Scientist: What is the target?

Colleague: The ribonuclease VapC from Acidobacteriota, possibly just one domain of it. The site is a mostly helical surface with adjoining loops and a short stretch of strand.

Scientist: The target sequence is: MSVGRKPSVSSPVVLDTSAIVALLDEEPGADLVRSVIFNAAISAVTLAEAYSILSKRGQDGIAALSEIRFAIEHVIPFTEDQAETAGALRGPTKHAGLSLGDRACIALAIALGVELYTADRIWATLNLPCTIKLIR

The starting antibody Fv, with heavy chain (HC) and light chain (LC) each numbered sequentially, is: VH: EVQLVESGGGLVQPKGSLKLSCAASGFTFSDVWTNWVRQAPGKGLEWVARIRNKSYFYVTYYADSVKDRFTISRDDSQSMLYLQMNNLKTEDTAMYYCVRNHFQYWGQGTSVTVSS VL: DIQMTQSPASLSASVGETVTITCRASGNVRFFLAWFQQKQGKSPQLLVYNINTLADGVPSRFSGSGSGTQYSLKINSLQPEDFGSYYCQHNSELSTTFGGGTKLEIK

In silico complex, binder last:
């Protein structure tokens, strides 16, 4: 038996790109993301999007993301089932301008049955089949 | 319940070898990276080694004090972590802990004494 | 590697007092700064991670703070079970470093 207080294992949360960027840029909501990051999962598509955004900032941006990726060990492949869900989300979310990357993130949260953390307020208005947690 | 149980400690002579084991249960061992941390009697904590999971190609990292003498390894099918310790020195005398990623879960430790 | 300089090395206090333990990093730790408690004869336990997030089950009298290279663990209204050793930690992909520890003793 291991020692002391044993924290229960909780369900992961999903972070979108805006949550990751908020953490890196110390935007409002960064503290909340920091508090959950060890229990976070992200889509491989979200990681690609984060690298794309941060690569425009040169090597400092890439280094910062690599440190965040170190903290997050649950990078989830984009699967055929997730692709089907992301495709089905296009119609209901097109008016809000959600990209394929956004829909891949949502598809992951749906697949895992967990909360999705985002800075993008319009996601909370879309009646998505996953719980949206605004970080700010 | 997350459990980490170390074993294999004992008394060994300088320049000898010893292999520590850690049995993991209550979580998907293959998804996480793991560490060995040691504590000499009456002293502070010293990180020893780390091994990442399969997604990161089981890459290993070592403290300078043990590099080239210790080898960390894992067996995901049996949920086991190992530390092979070669060319042991008296300063390797310590309690050795198995620790799951982000240091949230620690085993009880296994004691290693290196003494002539 | 990032060096963690922890102070004080020992501290005496009475039940009900508030104490602060500090840790200075030799370089940028981002947010990978944690605090551990170790009671005599026991394994360390995580108290605070990512600067100021309490681990599950840790009482709210514990708090972490800091930025840059200076970090603190504060314990309000000490209880008998709080006496023991405390360690700060920086964690990264390549290595993990601990502070030298602070032994908190009953006055």
């Amino acid at each position: 038996m291991s020692v002391g207080r044993k924290p229960s294992v909780s369900s992961p949360v999903v972070l979108d790109t805006s949550a990751i960027v908020a953490l890196l840029d110390e935007e409002p909501g960064a503290d909340l993301v920091r508090s959950v990051i060890f229990n976070a999962a992200i889509s491989a598509v979200t990681l690609a999007e984060a690298y794309s955004i941060l690569s425009k900032r040169g090597q400092d941006g890439i280094a910062a993301l690599s440190e965040i990726r170190f903290a997050i060990e649950h990078v989830i492949p984009f699967t055929e089932d997730q692709a089907e869900t992301a495709g089905a989300l296009r119609g209901p979310t097109k008016h809000a301008g959600l990209s394929l990357g956004d829909r891949a993130c949502i598809a992951l949260a749906i697949a895992l049955g967990v909360e999705l953390y985002t800075a993008d307020r319009i996601w909370a208005t879309l009646n998505l089949p996953c719980t949206i947690k605004l970080i700010r | 319940e997350v459990q980490l149980v170390e074993s294999g400690g004992g008394l060994v002579q300088p320049k000898g070898s010893l292999k520590l084991s850690c049995a993991a249960s209550g979580f998907t061992f293959s998804d996480v990276w793991t560490n060995w941390v040691r504590q000499a009697p009456g002293k502070g904590l010293e990180w020893v080694a780390r091994i990442r999971n399969k997604s990161y190609f089981y890459v290993t990292y070592y403290a300078d004090s043990v590099k080239d003498r210790f080898t960390i390894s894992r067996d995901d099918s049996q949920s086991m972590l190992y530390l092979q310790m070669n060319n042991l020195k008296t300063e390797d005398t310590a309690m050795y802990y198995c620790v799951r990623n982000h240091f949230q879960y620690w085993g009880q430790g296994t004691s290693v004494t290196v003494s002539s | 590697d990032i060096q963690m300089t922890q102070s004080p090395a020992s501290l005496s206090a009475s039940v009900g007092e508030t104490v602060t333990i500090t840790c200075r990093a030799s370089g940028n730790v981002r947010f990978f700064l944690a605090w551990f408690q170790q009671k005599q004869g026991k394994s360390p336990q995580l108290l605070v991670y990512n600067i100021n997030t309490l681990a599950d089950g840790v009482p709210s009298r514990f708090s972490g703070s800091g930025s840059g290279t200076q970090y603190s663990l504060k314990i309000n209204s000490l209880q008998p079970e709080d006496f023991g050793s405390y360690y700060c930690q920086h964690n990264s992909e390549l290595s993990t470093t601990f502070g030298g520890g602070t032994k908190l003793e009953i006055k």

Colleague: All structures and binding outcomes here are computational predictions, not measurements. Residues labelled HC or LC are the antibody's, and the rest are the target's.

Scientist: What does LC R30W, in CDR-L1, do to the starting design?

Colleague: It is computed to be unfavorable. Arginine forms a salt bridge with E67, whereas tryptophan only rests against E67 and A64. Elsewhere, HC W33 loses a hydrogen bond to E73. The added surface probably cannot replace the charge pairing.

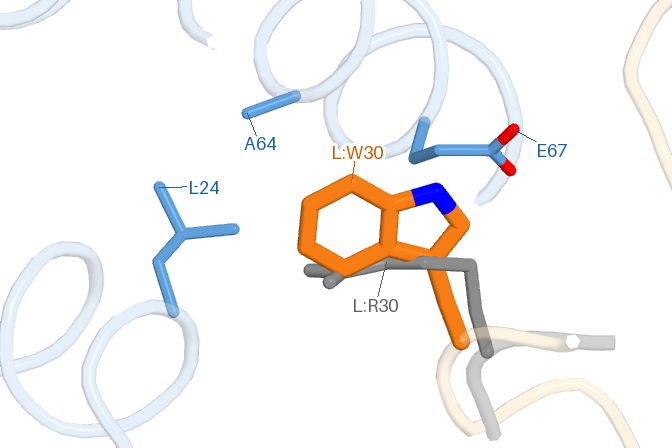
LC R30W near L24, A64 and E67, with the old side chain gray, the new one orange and target residues blue. Dashes in these pictures mark polar contacts in a single prediction; the text goes by what most predictions agree on, which may be fewer bonds.

Scientist: And HC Y105D, in CDR-H3?

Colleague: That is computed to be about neutral, so the starting design stays. Tyrosine only grazes P7, S8 and V9, and aspartate finds no lasting partner, suggesting little is at stake there.

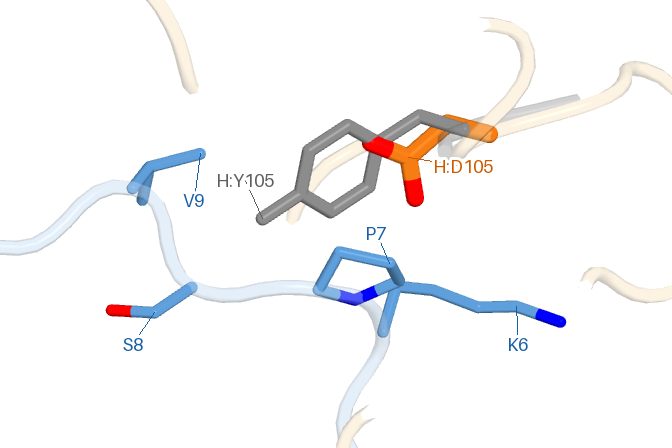
HC Y105D near K6, P7, S8 and V9.

Scientist: What about LC N50Y, in CDR-L2?

Colleague: This mutation is computed to be strongly unfavorable. Asparagine hydrogen-bonds to the R34 backbone and lies against R34 and F38. With tyrosine, the complex cannot be placed reliably, perhaps because the ring is too bulky.

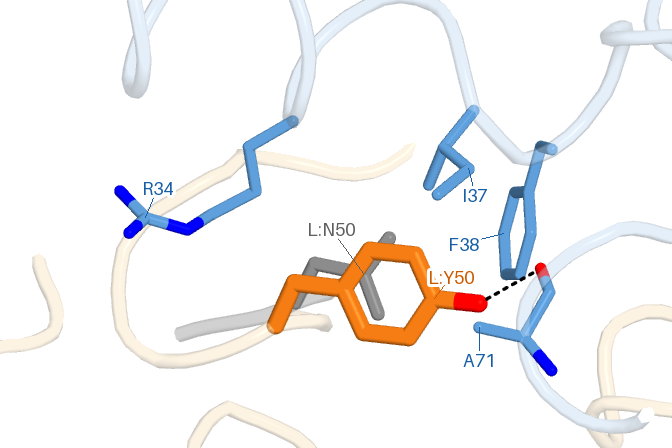
LC N50Y near R34, I37, F38 and A71.

Scientist: Suppose HC Q104K in CDR-H3 comes with LC E93P in CDR-L3?

Colleague: The pair is computed to be unfavorable. Lysine trades a faint contact with F38 for one with V9, while proline still meets F70. The antibody shifts, and HC R100 gains a salt bridge to E73 as HC W33 loses side-chain contact with it. Neither mutation can be singled out.

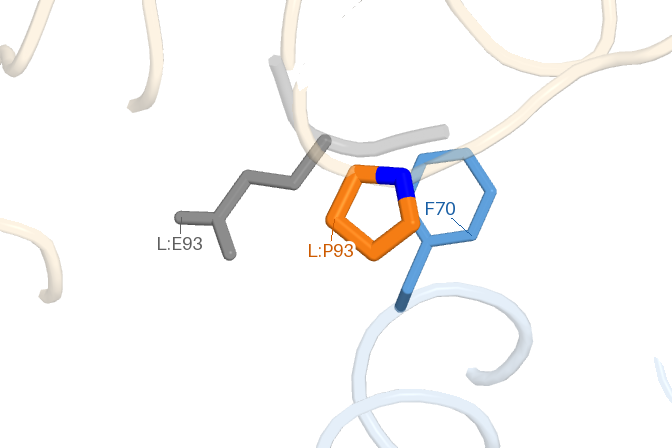
LC E93P beside F70.

Scientist: How do LC F31Y, Y49R, N91R and S92N fare together?

Colleague: They are computed to be very unfavorable, and no dependable binding arrangement emerges. Originally, LC F31 contacts L23 and R34, framework residue LC Y49 meets F38 and the S35 backbone, and LC N91 and, faintly, LC S92 meet F70. Arginines may suit those aromatic neighbors poorly, but the cause is unresolved.

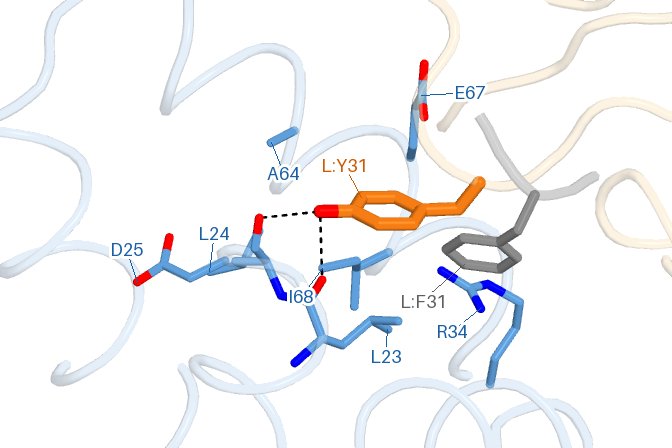
LC F31Y near L23, L24, D25, R34, A64, E67 and I68.

Scientist: What happens with HC W33R in CDR-H1 plus LC E93V?

Colleague: That trial is also computed to be unfavorable. Tryptophan spans F70 and E73, hydrogen-bonding to the latter. Arginine engages only F70, despite the acid nearby. Valine keeps its F70 contact, but the antibody moves and LC F32 leaves that ring. Those losses may explain the result.

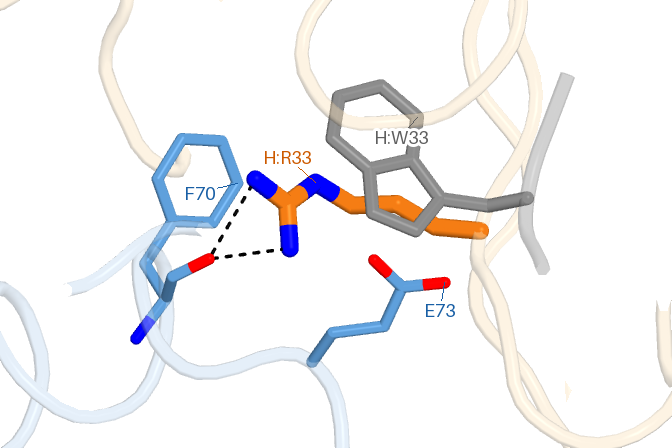
HC W33R near F70 and E73.

Scientist: And HC Q104D alone?

Colleague: It is computed to be favorable and becomes the current lead. Glutamine skims F38, while aspartate lies loosely by R5. An acid may suit the target's basic N-terminal segment, although no salt bridge appears. The antibody also repositions, with HC Y56 hydrogen-bonding to R69, LC F32 reaching I68 and HC H102 releasing A71, so the benefit could be indirect.

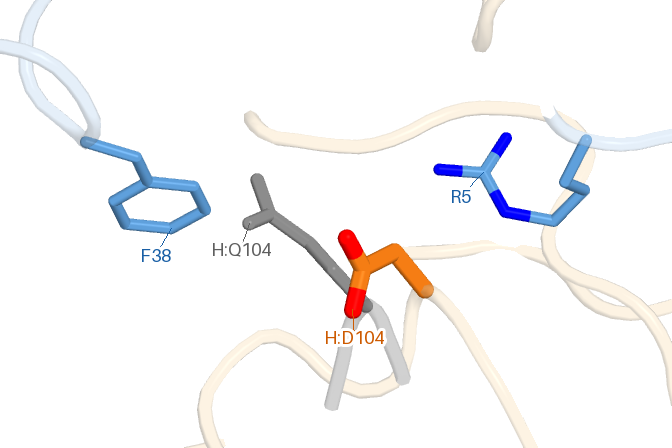
HC Q104D near R5 and F38.

Scientist: What if HC R100I and LC R30Y, D56T and E93W are added?

Colleague: The combination is computed to be strongly unfavorable, leaving the binding position uncertain. In the current lead, LC R30 pairs with E67, LC E93 touches F70, and HC R100 and LC D56 brush the N-terminal segment. Removing the LC R30 charge is a plausible contributor, given the tryptophan trial.

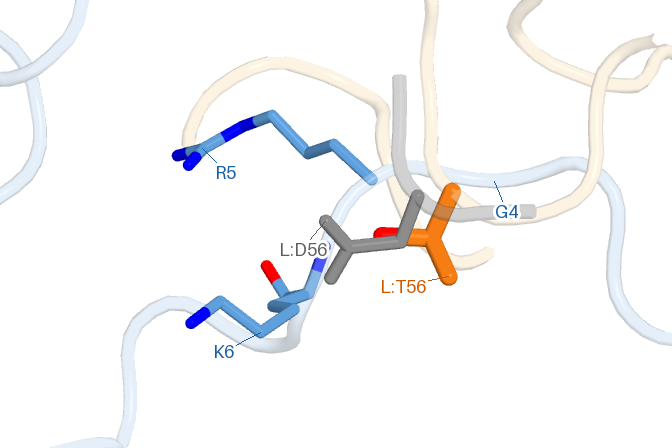
LC D56T near G4, R5 and K6.

Scientist: How about LC F32M, in CDR-L1?

Colleague: Methionine is computed to be favorable and is carried forward. Phenylalanine contacts E67, I68, F70 and A71, while methionine settles against F38 and F70. Its flexible, nonpolar chain may fit those rings better. HC R52 and HC H102 also reach F70, and LC R30 gains a salt bridge to D60.

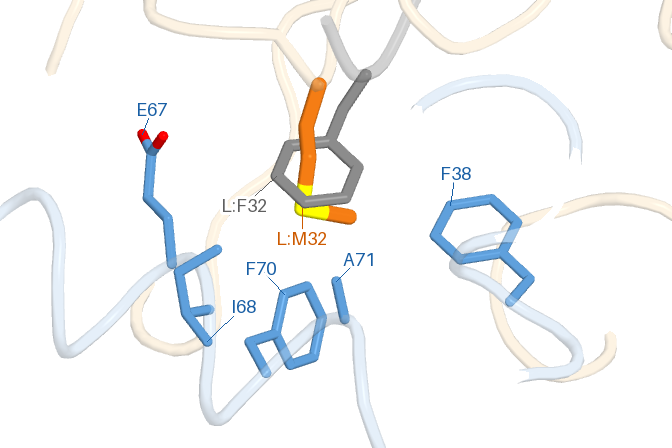
LC F32M near F38, E67, I68, F70 and A71.

Scientist: What about HC W33M with HC N101G, in CDR-H3?

Colleague: Together they are computed to be favorable, and both join the current lead. Tryptophan by now contacts only F70. Methionine adds E73, hydrogen-bonding to it through its own backbone. Glycine, like the asparagine before it, makes only slight contact. Less bulk may let the loops settle, as HC D31 meets H74 and HC R52 bonds to the R69 backbone, but the credit cannot be divided.

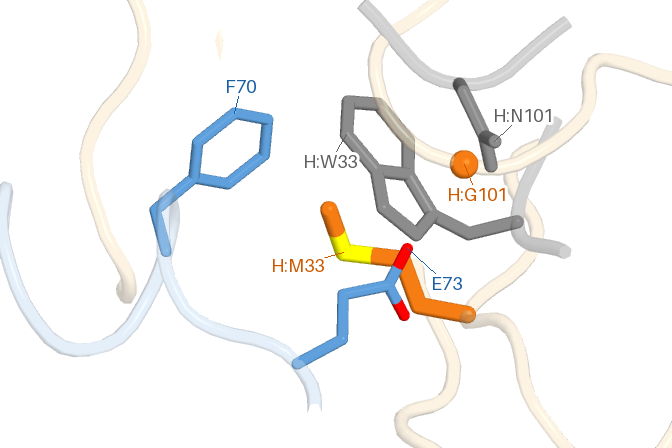
HC W33M and N101G near F70 and E73.

Scientist: And HC S55N, in CDR-H2?

Colleague: The effect is computed to be roughly neutral, so serine stays. Its hydrogen bond to the V75 backbone gives way to glancing contacts with E73, H74 and V75, suggesting that bond is dispensable.

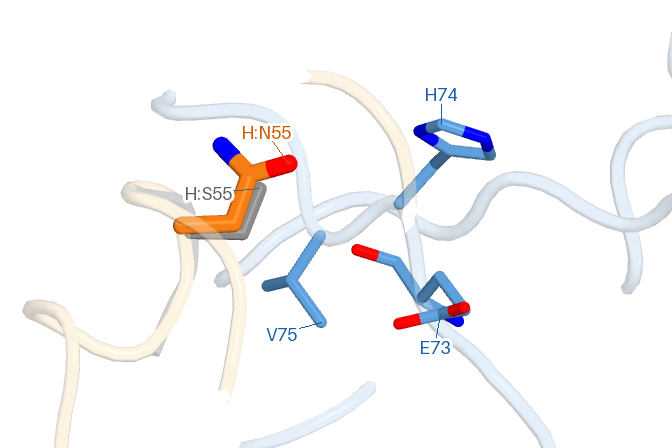
HC S55N near E73, H74 and V75.

Scientist: What comes of HC N53S in CDR-H2 with LC T53V in CDR-L2?

Colleague: This pair is computed to be favorable and is kept. Serine hydrogen-bonds to the E73 side chain, where asparagine bonds to its backbone, and HC R52 gains a salt bridge to E73. Threonine hardly reaches S35, whereas nonpolar valine nestles against R34 and S35. Either change could be responsible.

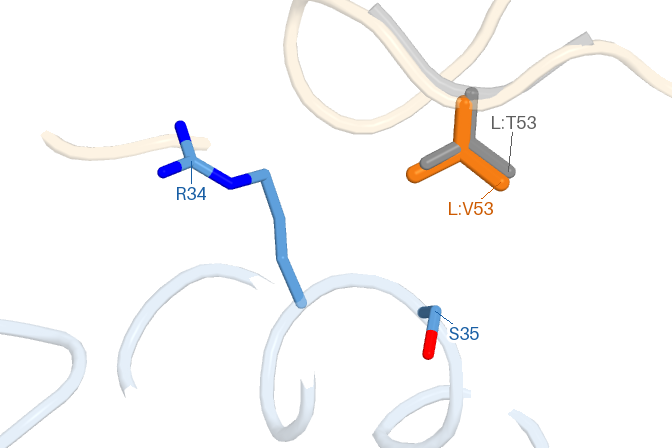
LC T53V near R34 and S35.

Scientist: How does HC H102M in CDR-H3 do with LC N91Y in CDR-L3?

Colleague: That trial is computed to be highly unfavorable. Methionine preserves contact with F38, F70 and A71 but cannot make histidine's hydrogen bonds to the F70 and A71 backbone. Tyrosine adds F38 to asparagine's F70 contact, while LC R30 and LC F31 lose hydrogen bonds to E67. Lost polar anchoring, crowding or both may be the cause.

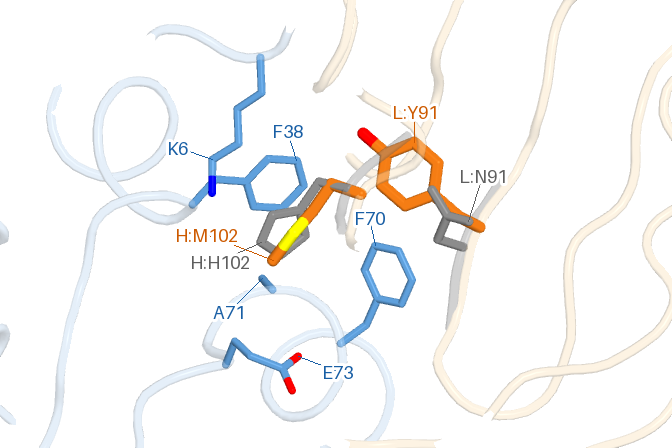
HC H102M and LC N91Y near K6, F38, F70, A71 and E73.

Scientist: And HC F103V with HC Y105S, both in CDR-H3?

Colleague: They are computed to be unfavorable. Valine scarcely reaches F70, which phenylalanine lies against, and serine gives up tyrosine's K6 contact. The earlier neutral swap at HC 105 points toward the lost phenylalanine, though that was in a different design.

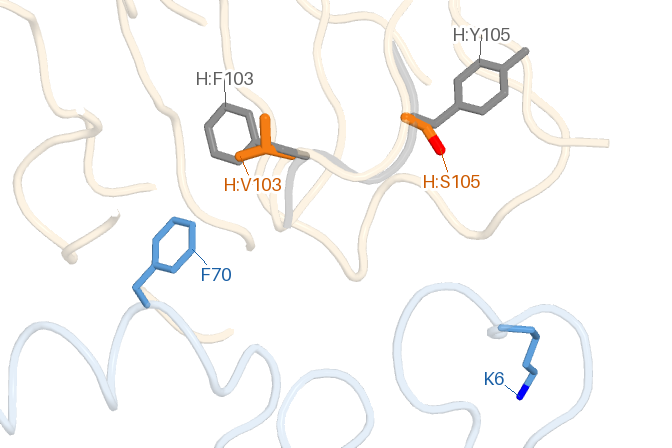
HC Y105S and F103V near K6 and F70.

Scientist: What about HC Y56R in CDR-H2 with LC V29I, D56T and N91G?

Colleague: The set is computed to be favorable and becomes the current lead. Arginine keeps tyrosine's hydrogen bonds to the R69 and I72 backbone and its contact with E73, whose charge may offset repulsion from R69. Isoleucine remains marginal at E67, threonine drops aspartate's R5 contact, and glycine loosens contact with F70. HC R52 gains a bond to the F70 backbone, while HC F103 leaves that ring. These contacts do not reveal which mutation helps.

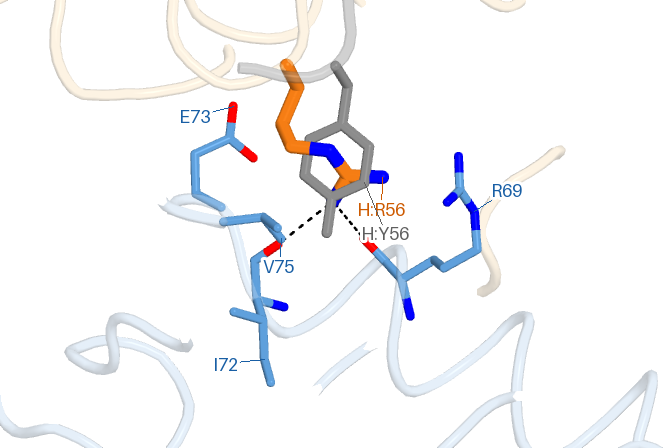
HC Y56R near R69, I72, E73 and V75.

Scientist: Which design is best overall?

Colleague: That one, carrying HC W33M, N53S, Y56R, N101G and Q104D with LC V29I, F32M, T53V, D56T and N91G. It is computed to be far more favorable than the start, with a confidently modelled interface. Its sequence is: VH: EVQLVESGGGLVQPKGSLKLSCAASGFTFSDVMTNWVRQAPGKGLEWVARIRSKSRFYVTYYADSVKDRFTISRDDSQSMLYLQMNNLKTEDTAMYYCVRGHFDYWGQGTSVTVSS VL: DIQMTQSPASLSASVGETVTITCRASGNIRFMLAWFQQKQGKSPQLLVYNINVLATGVPSRFSGSGSGTQYSLKINSLQPEDFGSYYCQHGSELSTTFGGGTKLEIK

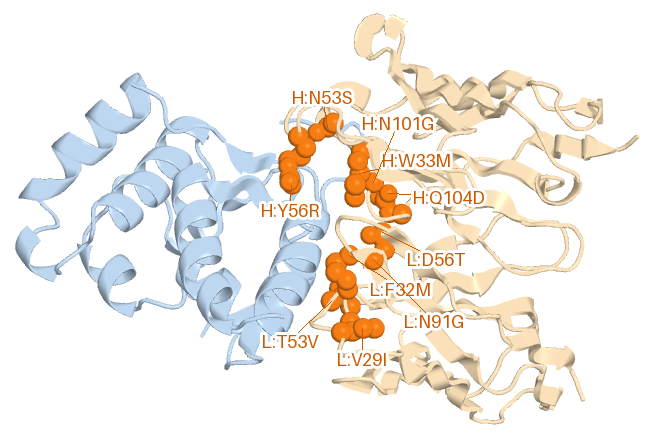
The final complex, with the target pale blue, the antibody pale orange and side chains that differ from the start as orange spheres.

Scientist: So what does this target want from a binder?

Colleague: The predictions favor flexible nonpolar side chains around F38 and F70, as with LC M32 and HC M33, alongside HC H102 bonding to the target backbone. They favor arginines facing acids, LC R30 by D60 and E67 and HC R52 by E73, with HC S53 and HC R56 adding hydrogen bonds along R69 to E73. On the other flank, LC F31 covers L23, L24 and I68, and compact LC N50 bonds to the R34 backbone. An acid is favored at HC 104.

They argue against large aromatics at LC 30 and LC 50. More tentatively, since these came only in combinations, they disfavor bulk at LC 91, arginine at HC 33 and replacing HC H102.